Designing an antibody against a DUF721 domain-containing protein

The target is a DUF721 domain-containing protein: MSFSKLKKILNSKGHDNLENLLQRAKDTEILNKFLIRNLDDDISSHIVSCSLNKNGNLTVFCDSSAWLAKLRYQKNTILEIVRQKYPHAANCEIKITGNTAKN

The starting antibody Fv, numbered sequentially along each chain: VH: QVQLVQSGAEVKKPGASVKVSCKASGYIYKRHKIHWVRQAPGQRLEWMGDIVLKDDDAGYNQKFKGRVTITRDTSASTAYMELSSLRSEDTAVYYCARMKDYAFASWGQGTLVTVSS VL: DIVMTQSPLSLPVTPGEPASISCRSRQSLLLSSGIIFSAWYLQKPGQSPQLLIYKGSNRGSGVPDRFSGSGSGTDFTLKISRVEAEDVGVYYCFQSLILPYTFGGGTKLEIK

This is the structural model for those sequences.
């Protein structure tokens, strides 16, 4: 294998990984904007971020333990709103951001 | 209890642009949204778009995408709506509004924009 | 876009009598969670719209109890049990389920 061919393989591999990471970040950003704009302000103002994996698991991160409980009462509504654009969303879990996680 | 105060009436010629401001007073959380709704004379209300006051990222009704730009000044609790390439059919009252419980509970006083030659 | 269709377009009413305004959405505004994404507004002459009903049947702040909203799925009704002179204006139904949010064509209530 020539040095030139090896260099092309390594560069192609690094480019593909970076491109995939950028696409996942972009897809996550689109989902977050959709959710914030389609939810009531009292709810959406306490959502930090959310993600949806290919298995249909929606995870919503909130900014405090007080809002963790309140958002959990809303998770079926959140899921149904998300399903309007992302029909494969099957379940919703609410978590706190950062190192203050408990429960 | 949120009050929305808009900039004054404007008269514009076809092809010009207009920028309407909406200042929120009272409590408003930076993650709250300001919506823009217009009403041409004798016509129904039309939702134009929204912006989250924290972010510089607006959502638009596709009917107006390409001609409408919604921006904000978070430190002043103010949103702006700019409509470009004005036509006579853009003559309308332009409202800002805040949504609560999935309904527009607070409305600005409205800004009449008249487009005439 | 969710089309909202109101009837009647014009509603002349004698003061003290009831009034009823209908709205139909082309798709259901009721989620299985029980939340209804419909609202009603009154726009009095020369004024901004004011919220009457949200989430299908809840009265907005300061709205008299002679106003009631009802409906399910695709069919919504605003009722005024006894019309007063101050109720004159244009009534709009509204959906907030999915963007773009849409309003009905309006019903002009008049005193005859």
């Amino acid at each position: 294998m020539s040095f030139s061919k090896l260099k092309k393989i390594l560069n192609s591999k690094g480019h593909d990984n970076l491109e995939n990471l950028l696409q996942r970040a972009k897809d996550t950003e689109i989902l977050n904007k959709f959710l914030i704009r389609n939810l009531d302000d009292d709810i959406s103002s306490h959502i930090v971020s959310c993600s949806l994996n290919k298995n249909g698991n929606l995870t919503v991160f909130c900014d405090s333990s007080a809002w963790l409980a309140k958002l959990r009462y809303q998770k079926n509504t959140i899921l149904e709103i998300v399903r309007q654009k992302y029909p494969h969303a099957a379940n919703c879990e609410i978590k706190i951001t950062g190192n203050t996680a408990k429960n | 209890q949120v009050q929305l105060v808009q900039s004054g009436a404007e008269v514009k010629k076809p092809g010009a642009s207009v920028k309407v401001s909406c200042k929120a007073s009272g409590y408003i959380y930076k993650r709250h949204k300001i919506h823009w709704v217009r009403q041409a004379p004798g016509q129904r209300l039309e939702w134009m778009g929204d912006i989250v006051l924290k972010d510089d990222d607006a959502g638009y009704n596709q009917k107006f995408k390409g001609r409408v730009t919604i921006t904000r000044d978070t430190s002043a609790s103010t949103a702006y709506m700019e409509l470009s390439s004005l036509r006579s059919e853009d003559t309308a009252v332009y409202y800002c509004a805040r949504m609560k419980d999935y309904a527009f509970a607070s409305w600005g006083q409205g800004t009449l924009v008249t487009v005439s030659s | 876009d969710i089309v909202m269709t109101q009837s009647p377009l014009s509603l002349p009413v004698t003061p003290g009598e009831p009034a009823s305004i209908s709205c139909r959405s082309r798709q259901s505004l009721l989620l299985s969670s029980g939340i209804i994404f419909s609202a009603w507004y009154l726009q009095k002459p020369g004024q901004s719209p004011q919220l009457l009903i949200y989430k299908g049947s809840n009265r907005g702040s300061g709205v008299p109890d002679r106003f009631s909203g009802s409906g399910s799925g695709t069919d919504f009704t605003l009722k005024i049990s006894r019309v007063e002179a101050e109720d004159v204006g244009v009534y709009y139904c509204f959906q907030s389920l999915i963007l773009p949010y849409t309003f009905g064509g309006g019903t002009k209530l008049e005193i005859k």

All structures and binding outcomes here are computed predictions, and none has been measured.

1. What does VH K33D + Y102N do to the starting design? Result: The modelled interaction gets far weaker. In the parent sequence, VH Lys33 forms a salt bridge with target Asp41 and hydrogen bonds to the backbone of target Ile36 and Leu39, while VH Tyr102 rests against target Leu39 and Asp40. The variant cannot be placed reliably. An aspartate facing target Asp41 would probably be repelled, but losing the aromatic ring may also contribute.

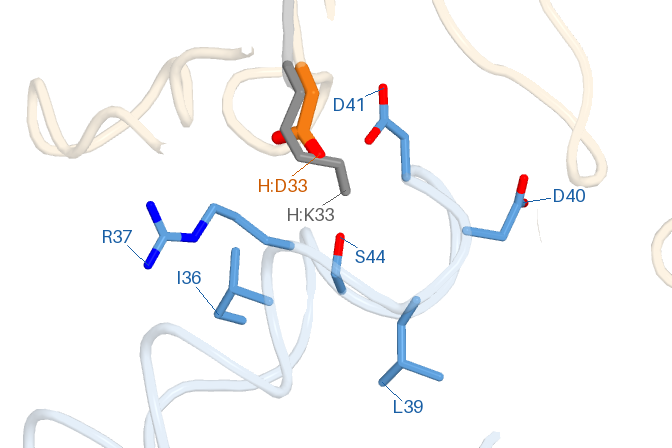
VH K33D is laid onto the parent's pose, with the old side chain gray, the new one orange, and target residues including Ile36, Leu39 and Asp41 blue. The close-ups each come from a single predicted structure, whose polar contacts are dashed; the discussion ignores those that don't recur across predictions.

2. How does VH K33R + V52L fare? Result: It ranks far lower, and no dependable pose emerges. Arginine keeps the charge of VH Lys33, but its broader tip may not fit the same backbone site. VH Val52 only grazes target Ile36, and a larger leucine could crowd it. The two effects cannot be separated.

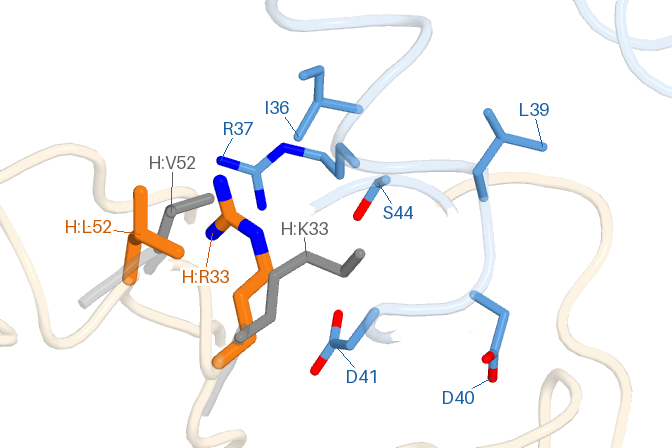
VH K33R + V52L is shown with target Ile36, Arg37, Leu39 and Asp41.

3. What follows from VH Y102W + VL I35S? Result: The modelled interaction gets stronger, and this variant becomes the parent sequence. VH Trp102 keeps the tyrosine's contacts with target Leu39 and Asp40 and also reaches target Asn38 and Ile81. VL Ser35 hydrogen bonds to target Thr77, where isoleucine had packed. Elsewhere, VL Leu99 settles against target Arg37 and Asn38, while VL Ser33 loses its bonds to target Glu80. The larger ring plausibly covers more of the surface, though neither mutation is tested alone.

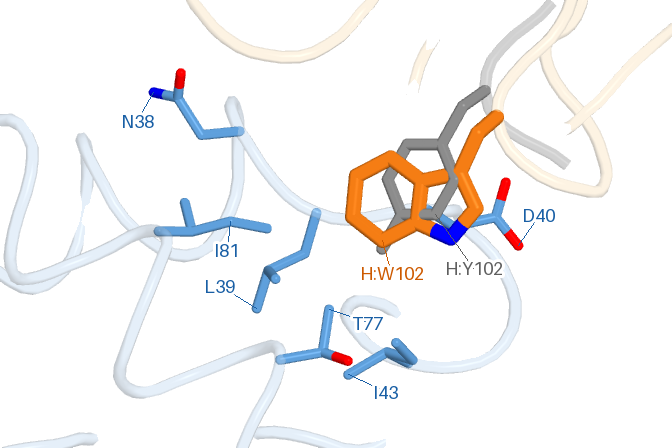
VH Y102W appears beside target Asn38, Leu39, Asp40 and Ile81.

4. Where does VH R31N rank? Result: Far lower than the parent sequence. VH Arg31 lies against target Ser45 and hydrogen bonds to its backbone. Asparagine bonds to the backbone of target Ser44 instead, and touches target Ile36, Ser44 and Ser45. These contacts do not explain the drop, which may reflect the loss of arginine's length or charge.

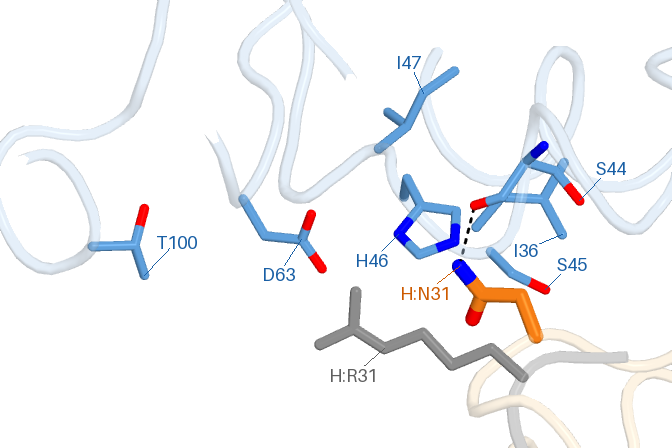
VH R31N is drawn with target Ile36, Ser44, Ser45 and Asp63.

5. What happens with VH D57Q + VL S35F? Result: The modelled interaction becomes much weaker. VH Gln57 still touches target Lys33, but lacks the aspartate's salt bridge to it and the backbone hydrogen bond to target Arg37. VL Phe35 replaces a hydrogen bond to target Thr77 with packing. The lost charge pair is a likely cause, although the bulky phenylalanine may share the blame.

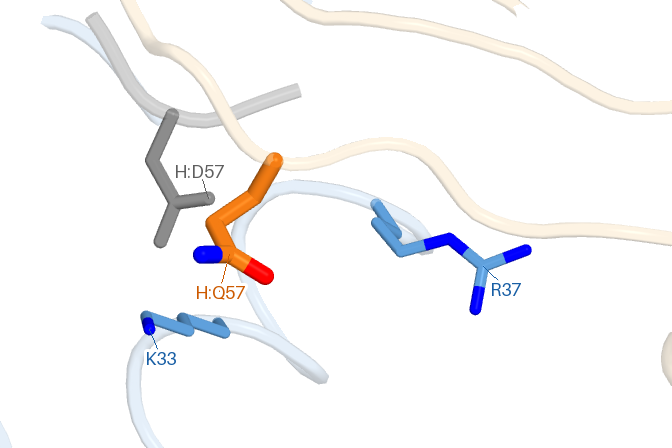
VH D57Q is shown near target Lys33 and Arg37.

6. How does VH R31K + VL S32D compare? Result: It ranks about level, so the parent sequence stays. VH Lys31 remains against target Ser45, without arginine's hydrogen bond. VL Asp32 keeps its backbone bond to target Glu80 but exchanges serine's side-chain bond for a close approach of like charges. Unless the mutations offset each other, another long, positive side chain seems sufficient at VH 31.

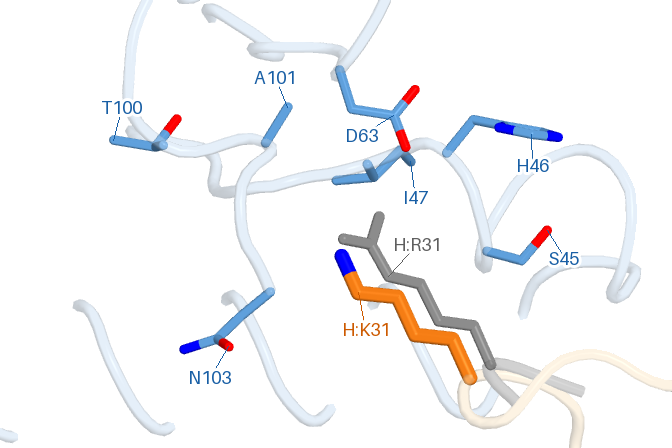
VH R31K appears with target Ser45, His46 and Asp63.

7. What is the effect of VH R31H? Result: The variant ranks far lower. Where arginine contacts target Ser45, histidine also touches target Ile36 and Ser44, much as asparagine does, and neighbouring VH His32 loses its contact with target Asp41. Histidine and asparagine are both shorter and largely uncharged, which suggests that reach and positive charge matter more here than added local contacts.

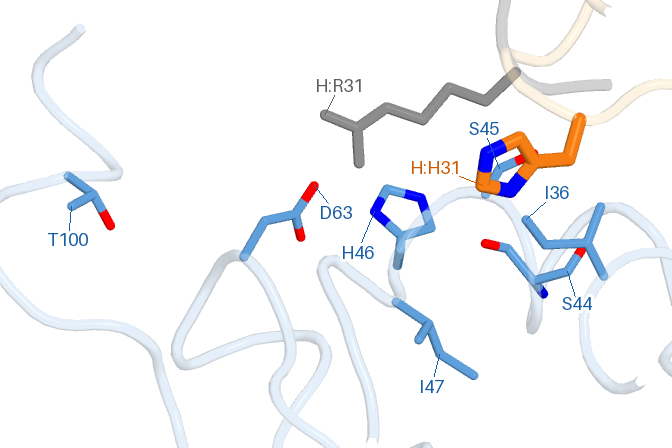
VH R31H is drawn beside target Ile36, Ser44, Ser45 and Asp63.

8. What does VL S35L change? Result: The modelled interaction is essentially unchanged, and serine is retained. Leucine gives up the hydrogen bond to target Thr77 and only brushes that residue. The bond therefore seems dispensable, hinting that the gain in variant 3 owes more to the tryptophan.

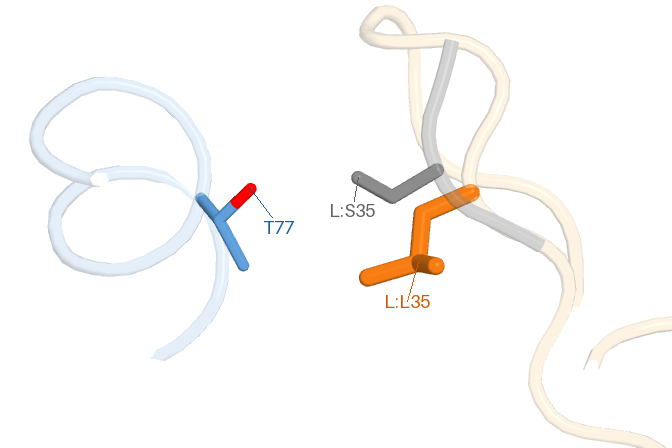
VL S35L is shown next to target Thr77.

9. How does the design respond to VH K33Y + VL S35T? Result: Its modelled interaction gets far weaker, with no trustworthy pose. Tyrosine cannot reproduce the salt bridge from VH Lys33 to target Asp41, whereas threonine retains a hydroxyl like the one VL Ser35 offers target Thr77. Since VL 35 tolerates leucine, the lost lysine is the likelier cause.

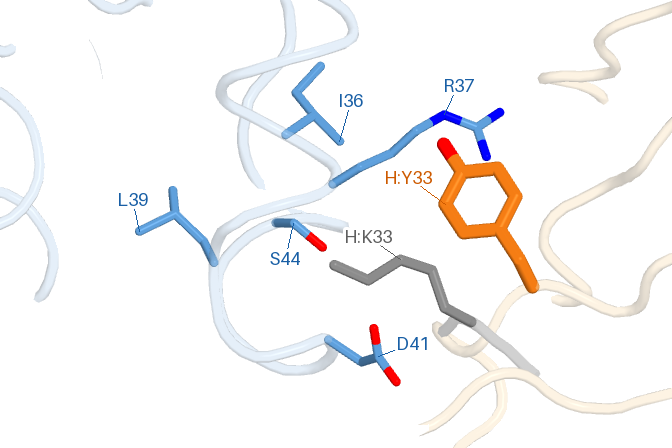
VH K33Y appears with target Ile36, Leu39, Asp41 and Ser44.

10. What comes of VL Y101F? Result: It ranks higher and is carried forward as the parent sequence. VL Tyr101 makes only glancing contact with target Arg37 and Asn38, whereas phenylalanine packs against that asparagine. Removing the hydroxyl may let the ring sit more snugly. Farther away, VH Arg31 gains contact with target Lys102 and VH Lys33 bonds to target Ser44. In exchange, VH Lys100 loses its salt bridge to target Asp42, and VH Trp102 leaves target Asn38.

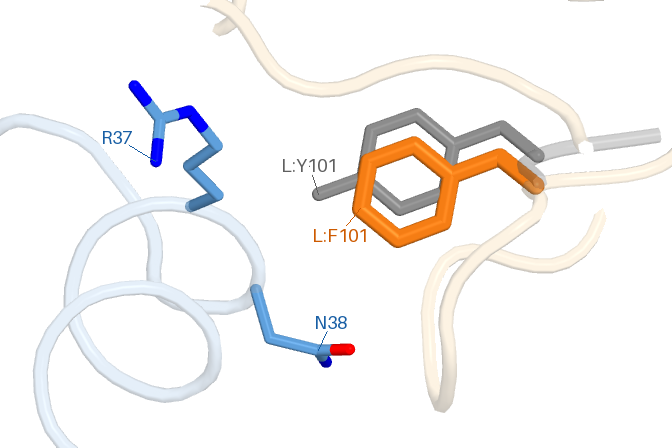
VL Y101F is drawn with target Arg37 and Asn38.

11. Where does VH W102N + VL L31K land? Result: It ranks far lower, and its position on the target is uncertain. In the parent sequence, VH Trp102 covers target Leu39, Asp40, Ile43 and Ile81, and VL Leu31 leans on target Glu80. A small, polar asparagine probably suits the tryptophan's mostly hydrophobic patch poorly. The new lysine could in principle pair with target Glu80, but its own effect is unknown.

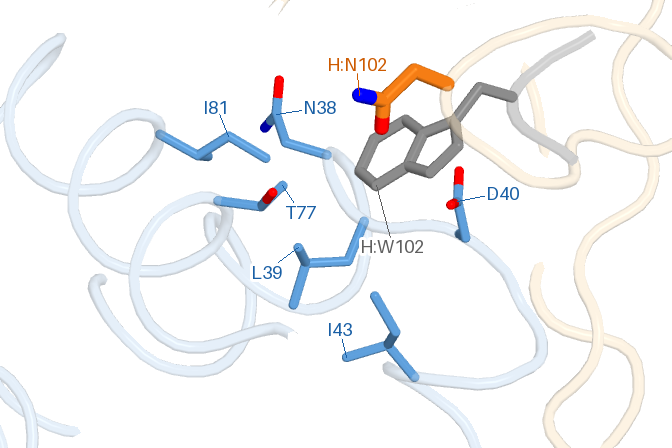
VH W102N is shown with target Leu39, Asp40, Ile43 and Ile81.

12. What does VL L99D do? Result: The modelled interaction gets weaker. Leucine packs against target Arg37 and Asn38. Aspartate adds a salt bridge to the former and trades packing on the latter for a hydrogen bond. Meanwhile, hydrogen bonds disappear between VH Lys33 and target Ser44, VH Asp57 and target Arg37, and VL Ser33 and target Thr77. The new polar contacts may not repay these losses and the cost of stripping water from a charge.

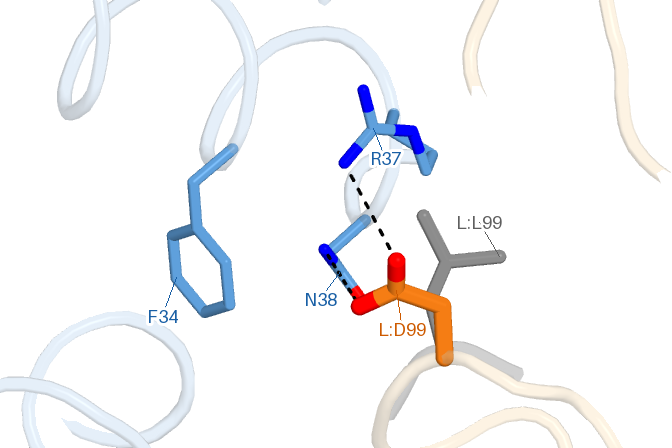
VL L99D appears beside target Phe34, Arg37 and Asn38.

13. How does VL I98W rank? Result: Lower than the parent sequence. Isoleucine touches both Phe34 and Gln84 of the target, but tryptophan keeps only the glutamine. Packing is also lost between VH Asp50 and target Arg37, and between VH Trp102 and target Ile43. The big ring may fit poorly where the compact, branched side chain sits, shifting the surrounding interface.

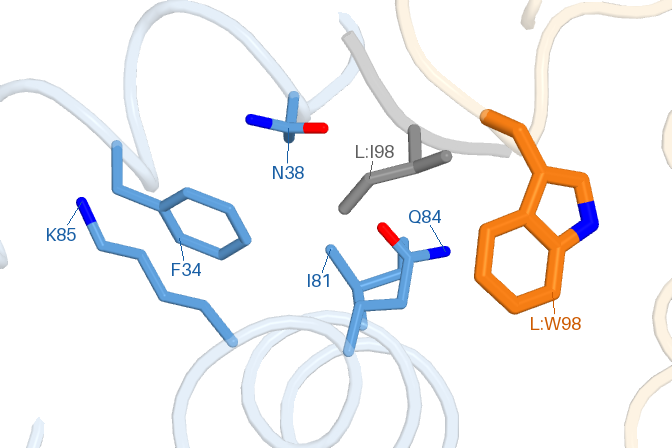
VL I98W is drawn near target Phe34, Ile81 and Gln84.

14. What is the outcome of VH Y29N + K54R? Result: The ranking holds about steady, and neither mutation is kept. VH Asn29 loses the tyrosine's contact with target Ser45. VH Arg54 only skims target Lys102 and Asn103, where lysine had bonded to the latter's backbone. Those contacts may be minor, or the returning salt bridge between VH Lys100 and target Asp42 may compensate.

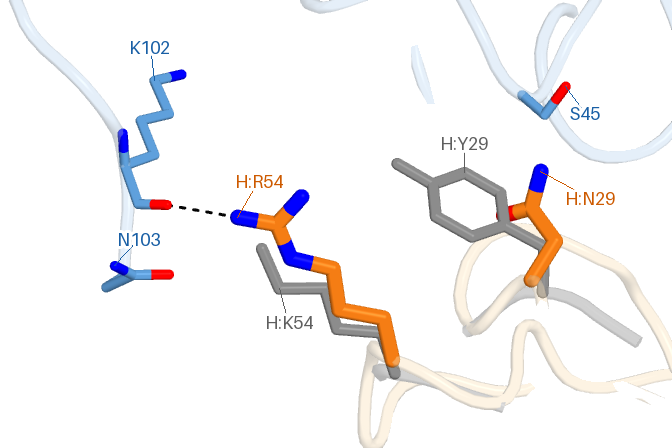
VH Y29N + K54R is shown with target Ser45, Lys102 and Asn103.

15. How does VL S32W fare? Result: The modelled interaction stays about the same, and the parent sequence stands. Tryptophan still hydrogen bonds to target Glu80, though the backbone bond made by serine is gone. With aspartate also tolerated in variant 6, this position appears to accept very different side chains.

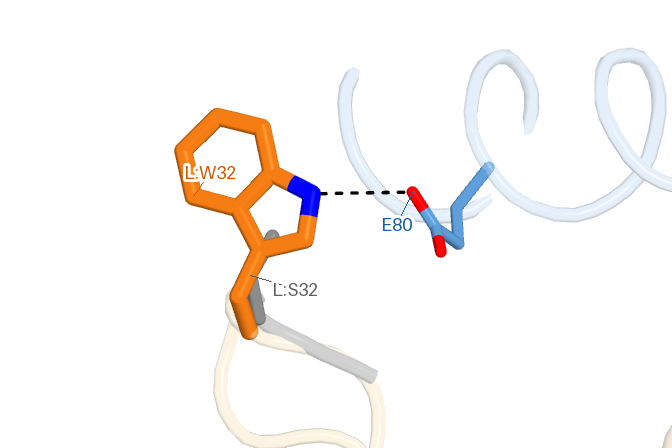
VL S32W appears next to target Glu80.

16. What happens with VH D101Y? Result: It ranks about even and is not adopted. Tyrosine keeps the backbone hydrogen bond to target Asp40 and removes a negative charge near target Asp40 and Asp42, while VH Arg31 loses its hold on target Lys102. Either the repulsion costs little, or that loss cancels the relief.

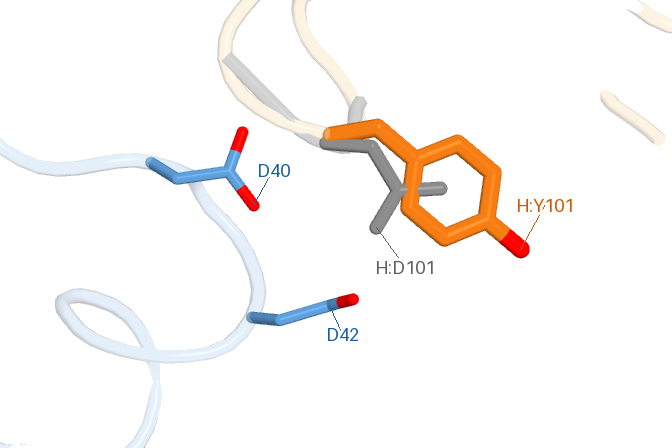
VH D101Y is drawn with target Asp40 and Asp42.

The best design is variant 10, which carries VH Y102W + VL I35S + VL Y101F and ranks far higher than the start, with a confidently predicted interface: VH: QVQLVQSGAEVKKPGASVKVSCKASGYIYKRHKIHWVRQAPGQRLEWMGDIVLKDDDAGYNQKFKGRVTITRDTSASTAYMELSSLRSEDTAVYYCARMKDWAFASWGQGTLVTVSS VL: DIVMTQSPLSLPVTPGEPASISCRSRQSLLLSSGSIFSAWYLQKPGQSPQLLIYKGSNRGSGVPDRFSGSGSGTDFTLKISRVEAEDVGVYYCFQSLILPFTFGGGTKLEIK

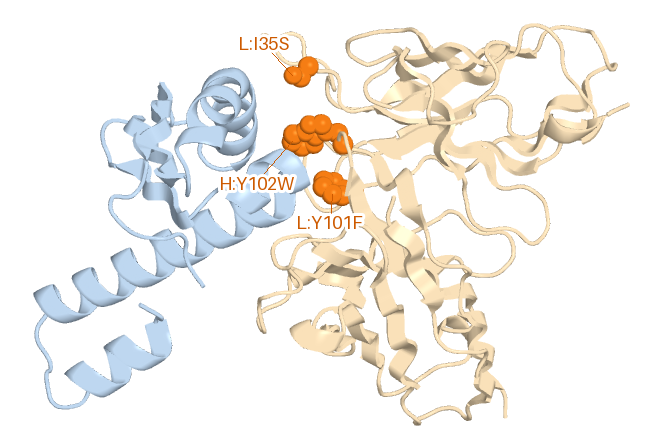
The whole final complex shows the target in pale blue, the binder in pale orange, and side chains that differ from the start as orange spheres.

The predictions favor a binder centred on the target stretch from Ile36 to Asp41. They favor lysine at VH 33, which pairs with target Asp41, as VH Arg98 does, and bonds to the nearby target backbone. Every variant replacing it ranks far lower, although each carries a second mutation. At VH 102 they favor a large aromatic, apparently tryptophan above all, over target Leu39, Ile43 and Ile81. VH 31 seems to need a long, positive side chain, and in the final model its arginine forms a salt bridge with target Asp63.

Around this core, acidic VH Asp50 and Asp57 meet target Arg37 and Lys33, respectively. The predictions prefer hydrophobic side chains along target Phe34, Arg37 and Asn38: isoleucine at VL 98, leucine at VL 99 and phenylalanine at VL 101. VL 32 and VH 29, 54 and 101 look more permissive, and VL 35 accepts serine or leucine.

The changes to avoid, by these predictions, are replacing VH Lys33, putting a short neutral residue at VH 31, adding tryptophan's bulk at VL 98 or a negative charge at VL 99, and probably shrinking VH 102 or neutralizing VH Asp57.